The binder covered a surface made up of a helix and a stretch of strand on the target, a DNA repair protein MmcB-related protein from Paracoccaceae. The binder was a nanobody (VHH), numbered here sequentially along its chain. All structures and effects on binding were inferred by computation, not observed.

Target sequence: MQDVSVSFMLNAMENPAPPASDGLPAMPGQRLARGVARFLTGLGHAPLTEFVPGGRLRVDVISISAKGEIWVIECKSSRADFTSDRKWQSYLAYCDRFFWAVGSDFPEELLPGDTGMIRADSWGAELIRMAPETRLAGARRTRLMREIARVSTRRLLALNDPMGVSGAAF

Starting nanobody: QVQLAESGGGLVQPGGSLRLSCSASGGFSSIILMGWYRQAPGKQRELVASIAGGDYGYTNYADSVKGRFTISRDNVEKRVYLEMNNLKPEDTAVYYCNAWTDDGQYWGQGTQVTVSS

In silico complex, binder last:
């Protein structure tokens, strides 16, 4: 058990339900996102997976630090996964810091050097390179925080009342 | 600027124990993550254990040391410890204290741990 803080254990209003039995996602990118989310929670961030900040972009992990900094983390499980992603620069408009999350067998030299890097598995992560900070403009930050709050609260309701909510994807 | 200093390395027999200490000065409260890395001859530096700052309680361990090593943090003394039990010859390495802040990464000078009969 790596995270034993009472406050960490009691944040049920912010927690998604645990994974199903065995606890591990089927998809490699989701396995990385699980480890990233556990790591970010341990740093005092509030992470959210599979988030759409607006438009048609889906972010693997977005988190809010204790001081309000917004991180976006894109998980890449293979060379092909990375090279086929032609839209990742668009995520820079939705965060103060941008990171790649990859497994230990990923060719790290493919990743742009002016971005952050996290090495992860399903259980945790290691910070390899801190992303440079490019602060979000105030209006965009306000809009993004509102959407994060809306998605988070709706997902929490769906966990608390799965029979009464149509399981909308948030 | 954060400055890190390690102590507690040395020579120990297989099955023995050591406790490494890392003191941090010049900004302990600004550290978001501290840990221990090690580098054996001919190998790349690898994470051994890490611990988050503040009250969040996060720790992480390399698989090779789980159950044998324990990382802990003393906020009053501004130190991080690595308690190493049941040491094996493959644990032989230079151990480095590491810290992350918002502005960057800091390293200690390293302390040698040798596990040999």
């Amino acid at each position: 058990m790596q995270d034993v803080s009472v406050s960490f254990m009691l944040n049920a209003m912010e927690n998604p339900a645990p994974p199903a039995s065995d606890g591990l996602p089927a998809m490699p990118g989701q396995r990385l996102a699980r480890g990233v989310a556990r790591f970010l929670t341990g740093l005092g961030h509030a992470p959210l997976t599979e988030f759409v900040p607006g438009g048609r972009l889906r972010v693997d992990v977005i988190s809010i630090s204790a001081k309000g900094e917004i991180w976006v983390i894109e998980c890449k499980s293979s060379r092909a996964d990375f090279t086929s992603d032609r839209k990742w620069q668009s995520y820079l408009a939705y965060c103060d810091r941008f990171f790649w999350a990859v497994g230990s067998d990923f060719p790290e030299e493919l990743l742009p050097g002016d971005t952050g890097m996290i090495r992860a598995d399903s259980w945790g992560a290691e910070l390899i390179r801190m992303a440079p900070e490019t602060r979000l403009a105030g209006a965009r930050r306000t809009r993004l925080m509102r959407e994060i709050a809306r998605v988070s609260t709706r997902r929490l309701l769906a966990l608390n009342d799965p029979m009464g909510v149509s399981g909308a994807a948030f | 600027q954060v400055q890190l200093a390690e102590s507690g390395g040395g020579l120990v027999q297989p099955g023995g124990s050591l406790r490494l200490s890392c003191s941090a000065s010049g900004g302990f409260s600004s550290i978001i993550l501290m840990g221990w890395y090690r580098q054996a001859p001919g190998k790349q530096r690898e994470l051994v254990a890490s611990i988050a700052g503040g009250d969040y309680g996060y720790t992480n361990y390399a698989d090779s040391v789980k159950g044998r090593f324990t990382i802990s943090r003393d906020n009053v003394e501004k130190r991080v410890y690595l308690e190493m039990n049941n040491l094996k010859p493959e644990d032989t390495a230079v151990y480095y204290c590491n810290a992350w802040t918002d502005d960057g990464q800091y390293w200690g000078q390293g302390t040698q741990v040798t596990v040999s009969s």

At the start, binder L33 (CDR1), Y56 and Y58 (CDR2) lay against the target's helix, around F39, G42 and L43. Framework residues Y37, L47 and N60 met the target's strand at A125 and E126, and W100 (CDR3) covered target L127 to M130. Binder D102 formed a salt bridge with target K67, near the like charge of E69. Each trial made a replacement in the parent, the best design up to that point.

## Trial 1: Y58F

Binder Y58 in CDR2 rested against target R38, F39 and G42. With Y58F installed, the design was predicted to be a far inferior binder, and no reliable pose emerged. Only the hydroxyl had been removed, suggesting that it mattered, although the parent's contacts did not show why.

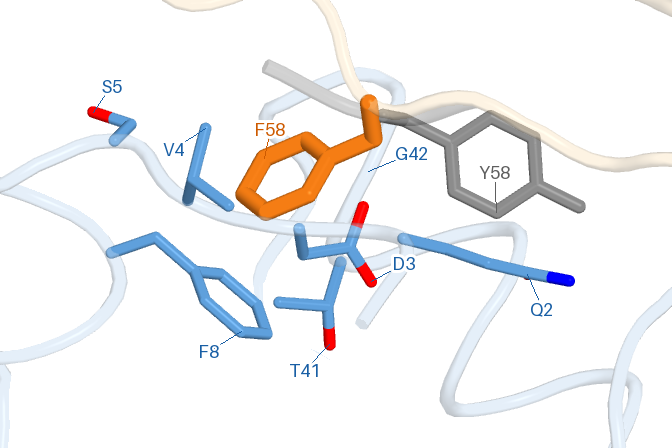
Y58F laid onto the parent's pose near target T41 and G42, with the old side chain gray, the new one orange and target residues blue. Only one of the repeated predictions is pictured each time, with dashes for its possible hydrogen bonds; the text follows the consensus of the predictions, so the two can differ.

## Trial 2: T101W

Binder T101 in CDR3 only grazed target M130. The T101W variant was predicted to bind more weakly than the parent. Tryptophan also just grazed M130. Some contacts formed elsewhere, but binder Y37 lost its packing against target E126, and binder N60 its hydrogen bond to the A125 backbone. The added bulk may have shifted the binder without finding a surface of its own.

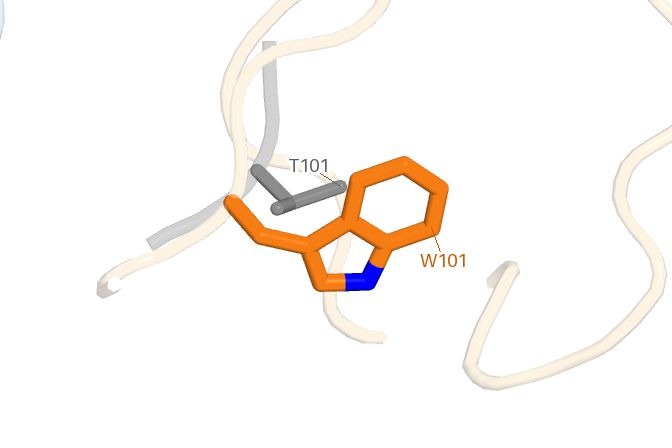
T101W, with no target residue close enough to be drawn.

## Trial 3: G57E

Binder G57 in CDR2 had no consistent contact with the target. G57E gave a predicted hit comparable to the parent and was not kept. Glutamate brushed target G42, and binder N60 lost its bond to target A125, apparently at little cost.

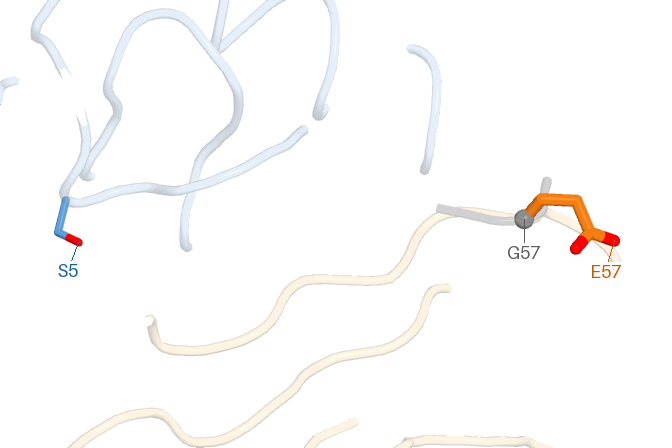
G57E with target S5.

## Trial 4: L33V

Binder L33 in CDR1 sat against F39 and L43 of the target's helix. With L33V installed, the model indicated an inferior binder. Valine kept L43 but no longer reached F39. Binder Y58 and D102 gained contacts, while Y37 and N60 lost some with the target's strand. The shorter side chain probably left this hydrophobic patch underfilled.

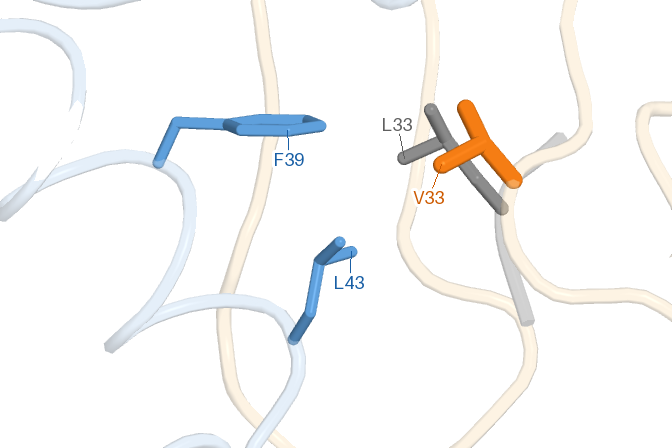
L33V with target F39 and L43.

## Trial 5: Y58A

Y58A removed the binder ring that lay over target R38, F39 and G42. Computed binding was far weaker than the parent's, and the complex could not be modelled with confidence. A methyl group presumably could replace neither the ring's surface nor its hydroxyl.

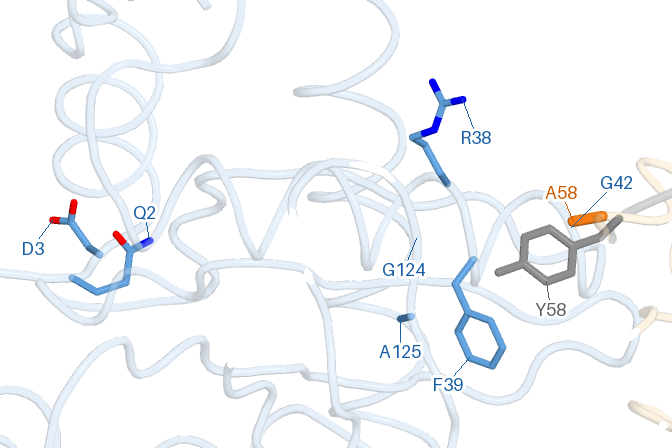
Y58A with target R38, F39, G42, G124 and A125.

## Trial 6: Y58P

Y58P put proline in place of the same tyrosine, beside target R38, F39 and G42. It was predicted to be a far weaker hit than the parent, with no dependable pose. Proline also restricts the backbone, but the loss of tyrosine was the simplest explanation common to phenylalanine, alanine and proline.

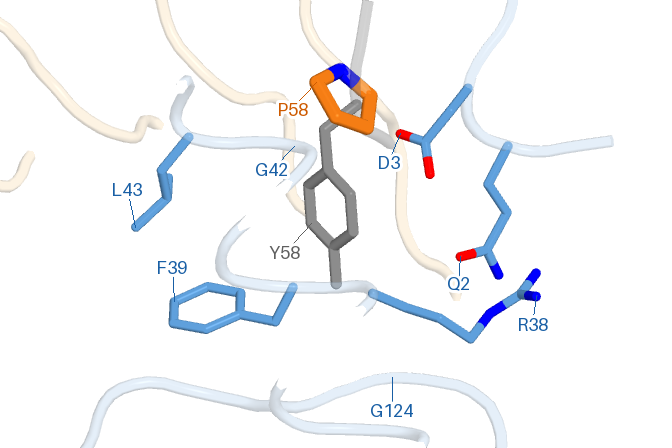
Y58P laid onto the parent's pose, with target R38, F39, G42 and L43.

## Trial 7: G57D

G57D added a short acidic side chain where the binder's glycine made no lasting target contact. The design was predicted to be an equivalent binder, and the parent was retained. Aspartate, like glutamate, only skimmed target G42, suggesting a peripheral position where an acid had little to gain or disturb.

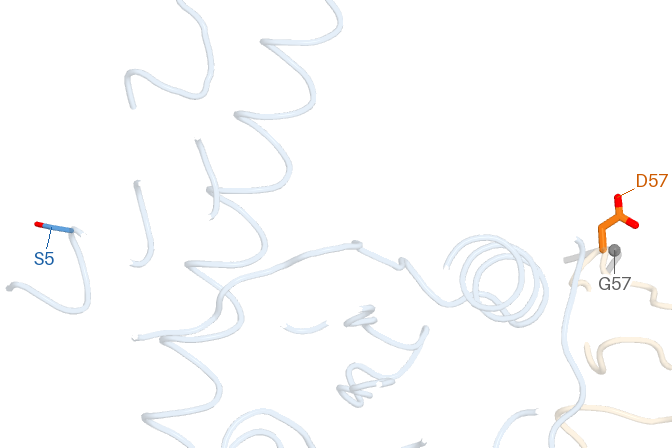
G57D with target S5.

## Trial 8: L33E

L33E placed a charge where the binder's leucine met target F39 and L43. The variant was expected to bind far more weakly than the parent, and its placement was uncertain. A carboxylate against these nonpolar residues would probably shed water without gaining a polar partner.

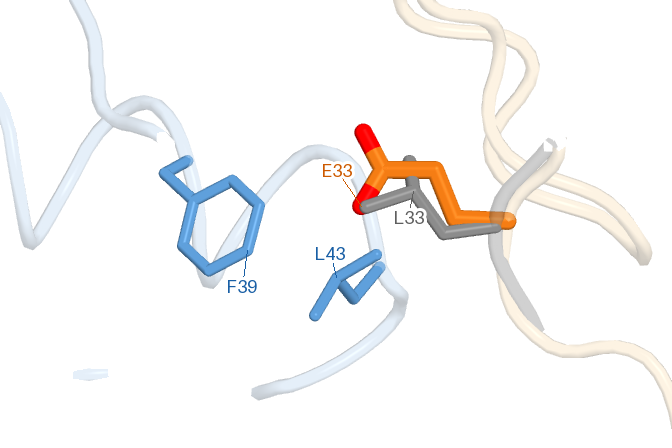
L33E laid onto the parent's pose, with target F39 and L43.

## Trial 9: I32R

Binder I32 in CDR1 lightly touched target L43 and M130. I32R gave a far weaker predicted hit, without a trustworthy pose. Arginine may have been too long and polar for these hydrophobic neighbours, or isoleucine may have supported the loop itself.

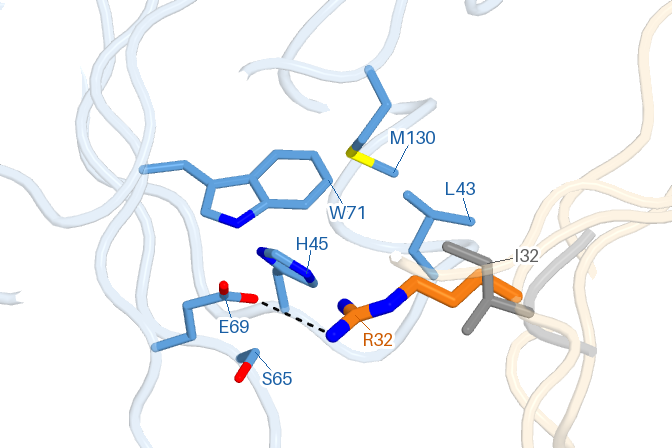
I32R with target L43, H45, E69, W71 and M130.

## Trial 10: G53S

Binder G53 in CDR2 made no persistent contact with the target. With G53S installed, the design was predicted to be a superior binder and became the parent. Serine only brushed target G42, but binder A52 now packed against G42 and binder Y58 against target G124, while Y56 lost target L43. The benefit was probably indirect, perhaps because serine, being less flexible than glycine, settled the loop.

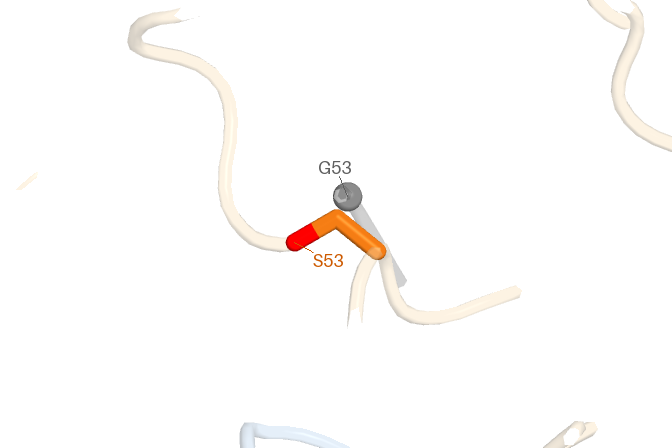
G53S, with no target residue near enough to be shown.

## Trial 11: W100Y

In the G53S parent, W100 in CDR3 covered target L127, I128, R129 and M130 and hydrogen-bonded to the L127 backbone. The W100Y variant was computed to bind far more weakly, and no credible pose was found. Tyrosine may have pushed its hydroxyl into a largely nonpolar contact, though no contacts were available to confirm this.

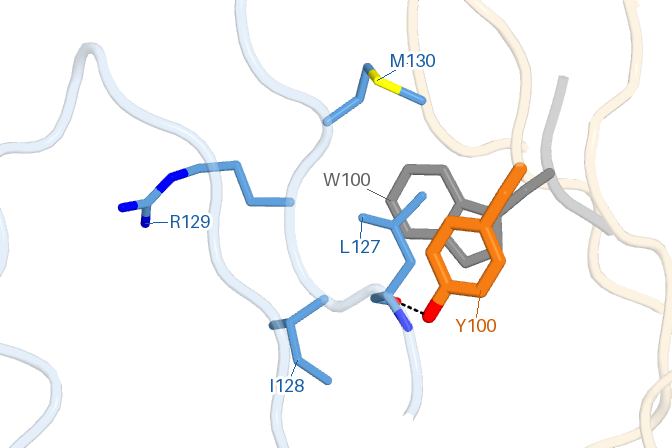
W100Y with target L127, I128, R129 and M130.

## Trial 12: A52P

Binder A52 in CDR2 lay against target G42. A52P was predicted to be a far weaker hit than the parent and could not be placed reliably. Proline's rigid ring and missing amide hydrogen may have distorted the loop where it approached the helix.

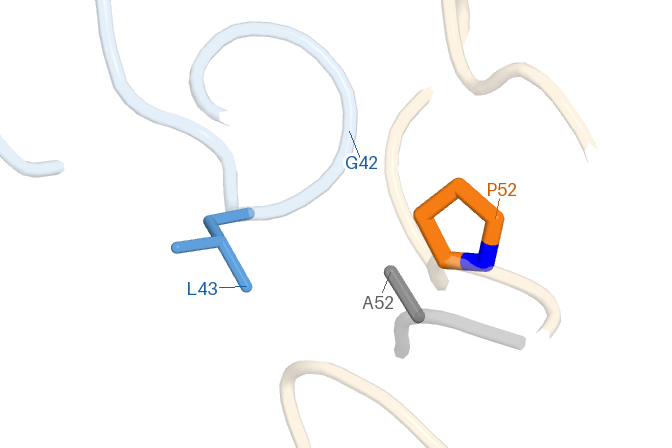
A52P with target G42 and L43.

## Trial 13: L33F

L33F enlarged the binder side chain that met target F39 and L43. The prediction was of a far inferior binder with no settled pose. Together with valine and glutamate, this suggested that hydrophobicity alone was insufficient and that the site needed leucine's size and shape.

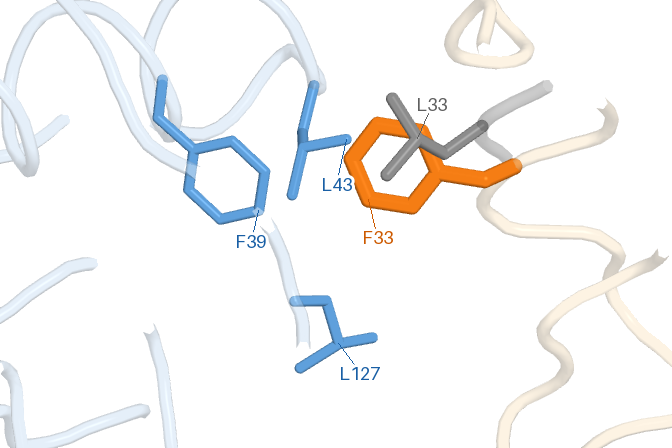
L33F with target F39, L43 and L127.

## Trial 14: G54F

Binder G54 in CDR2 made only marginal contact with target G42. The G54F variant was predicted to bind far more weakly than the parent. The ring found no stable partner. Binder Y56 and D102 gained contacts, but L33 lost target F39, and Y37 lost both its hydrogen bond and its packing with target E126. The loop may have needed glycine's flexibility to seat the binder.

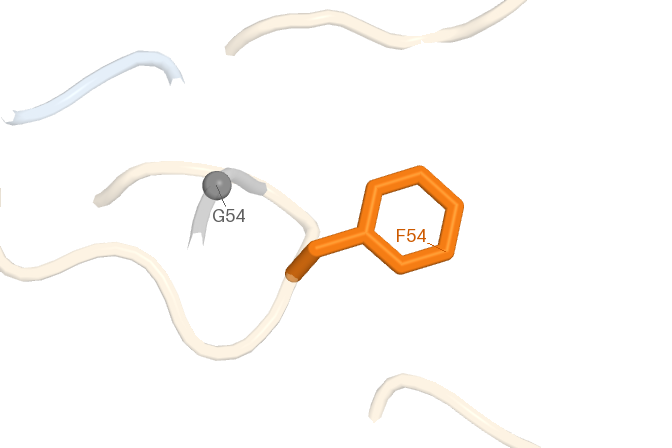
G54F with the parent laid onto the new pose and no target residue close enough to be drawn.

## Trial 15: W100F

W100F replaced the binder tryptophan that spanned target L127 to M130 and bonded to the L127 backbone. It gave a stronger predicted hit and became the parent. Phenylalanine kept L127 and I128 but gave up the hydrogen bond. Binder L33 reached target L127, Y56 regained L43, and D102 bonded to R97 through a backbone group, while Y37, A52 and Y58 each lost some packing. A compact ring may have let the binder settle closer. The contrast with tyrosine pointed to the hydroxyl, rather than the smaller ring, as that variant's liability.

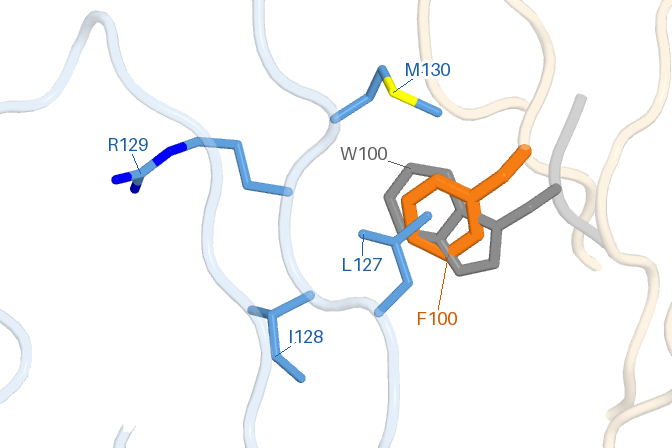
W100F with target L127, I128, R129 and M130.

## Trial 16: Q105R

Binder Q105 in CDR3 just touched target I128. With Q105R installed, the design was predicted to be a superior binder, and the replacement was kept. Arginine hydrogen-bonded to the I128 backbone, and binder I32 packed against target M130. The longer side chain probably reached a backbone carbonyl that glutamine had not engaged.

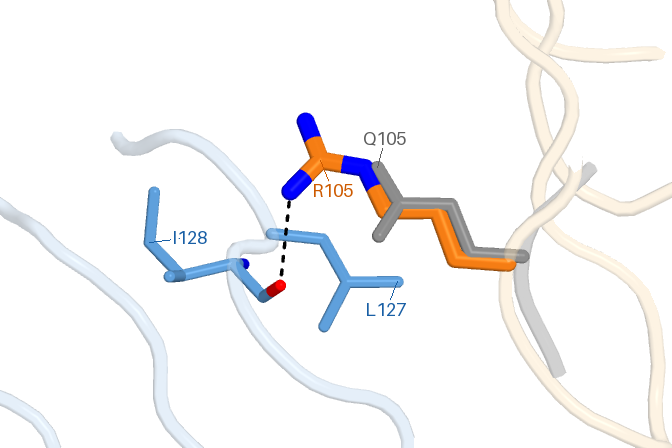
Q105R with target L127 and I128.

## The resulting design

The best design carried G53S+W100F+Q105R. It was predicted to bind far better than the starting nanobody, with a confidently modelled interface.

Final sequence: QVQLAESGGGLVQPGGSLRLSCSASGGFSSIILMGWYRQAPGKQRELVASIASGDYGYTNYADSVKGRFTISRDNVEKRVYLEMNNLKPEDTAVYYCNAFTDDGRYWGQGTQVTVSS

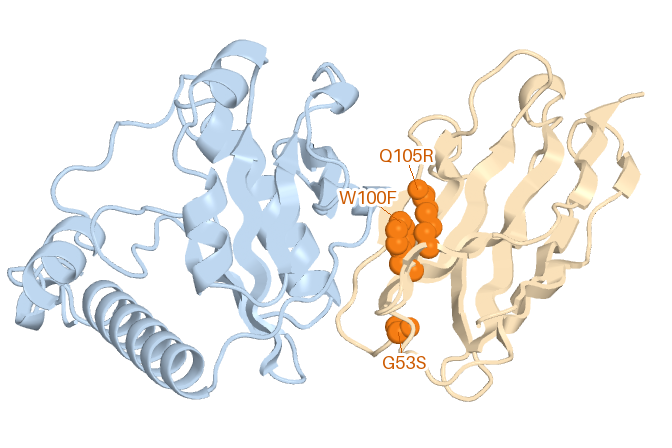
The whole final complex, with the target pale blue, the binder pale orange and the side chains that differ from the start as orange spheres.

## What the predictions favored

On the target's helix, the predictions favored leucine at binder position 33, bridging target F39, L43 and L127, with isoleucine at 32 against L43 and M130. Tyrosine was preferred at binder position 58, where it finally lay against target F39 and G42 and hydrogen-bonded to the backbones of G42 and A125. Nearby in CDR2, small residues were favored (A52, S53 and G54), while position 57 tolerated either acid.

Along the target's strand, the predictions favored phenylalanine at binder position 100, over L127 to R129, and arginine at 105, reaching the I128 backbone. Binder Y37 and L47 held target E126, Y56 covered G42 to G44, and D102 ended in a salt bridge with R97, though none of these binder positions was varied.

The changes to avoid, by prediction, were charge at binder positions 32 or 33, a smaller or larger residue at 33, loss of tyrosine at 58, proline at 52, tyrosine at 100, and bulky rings at 54 or 101.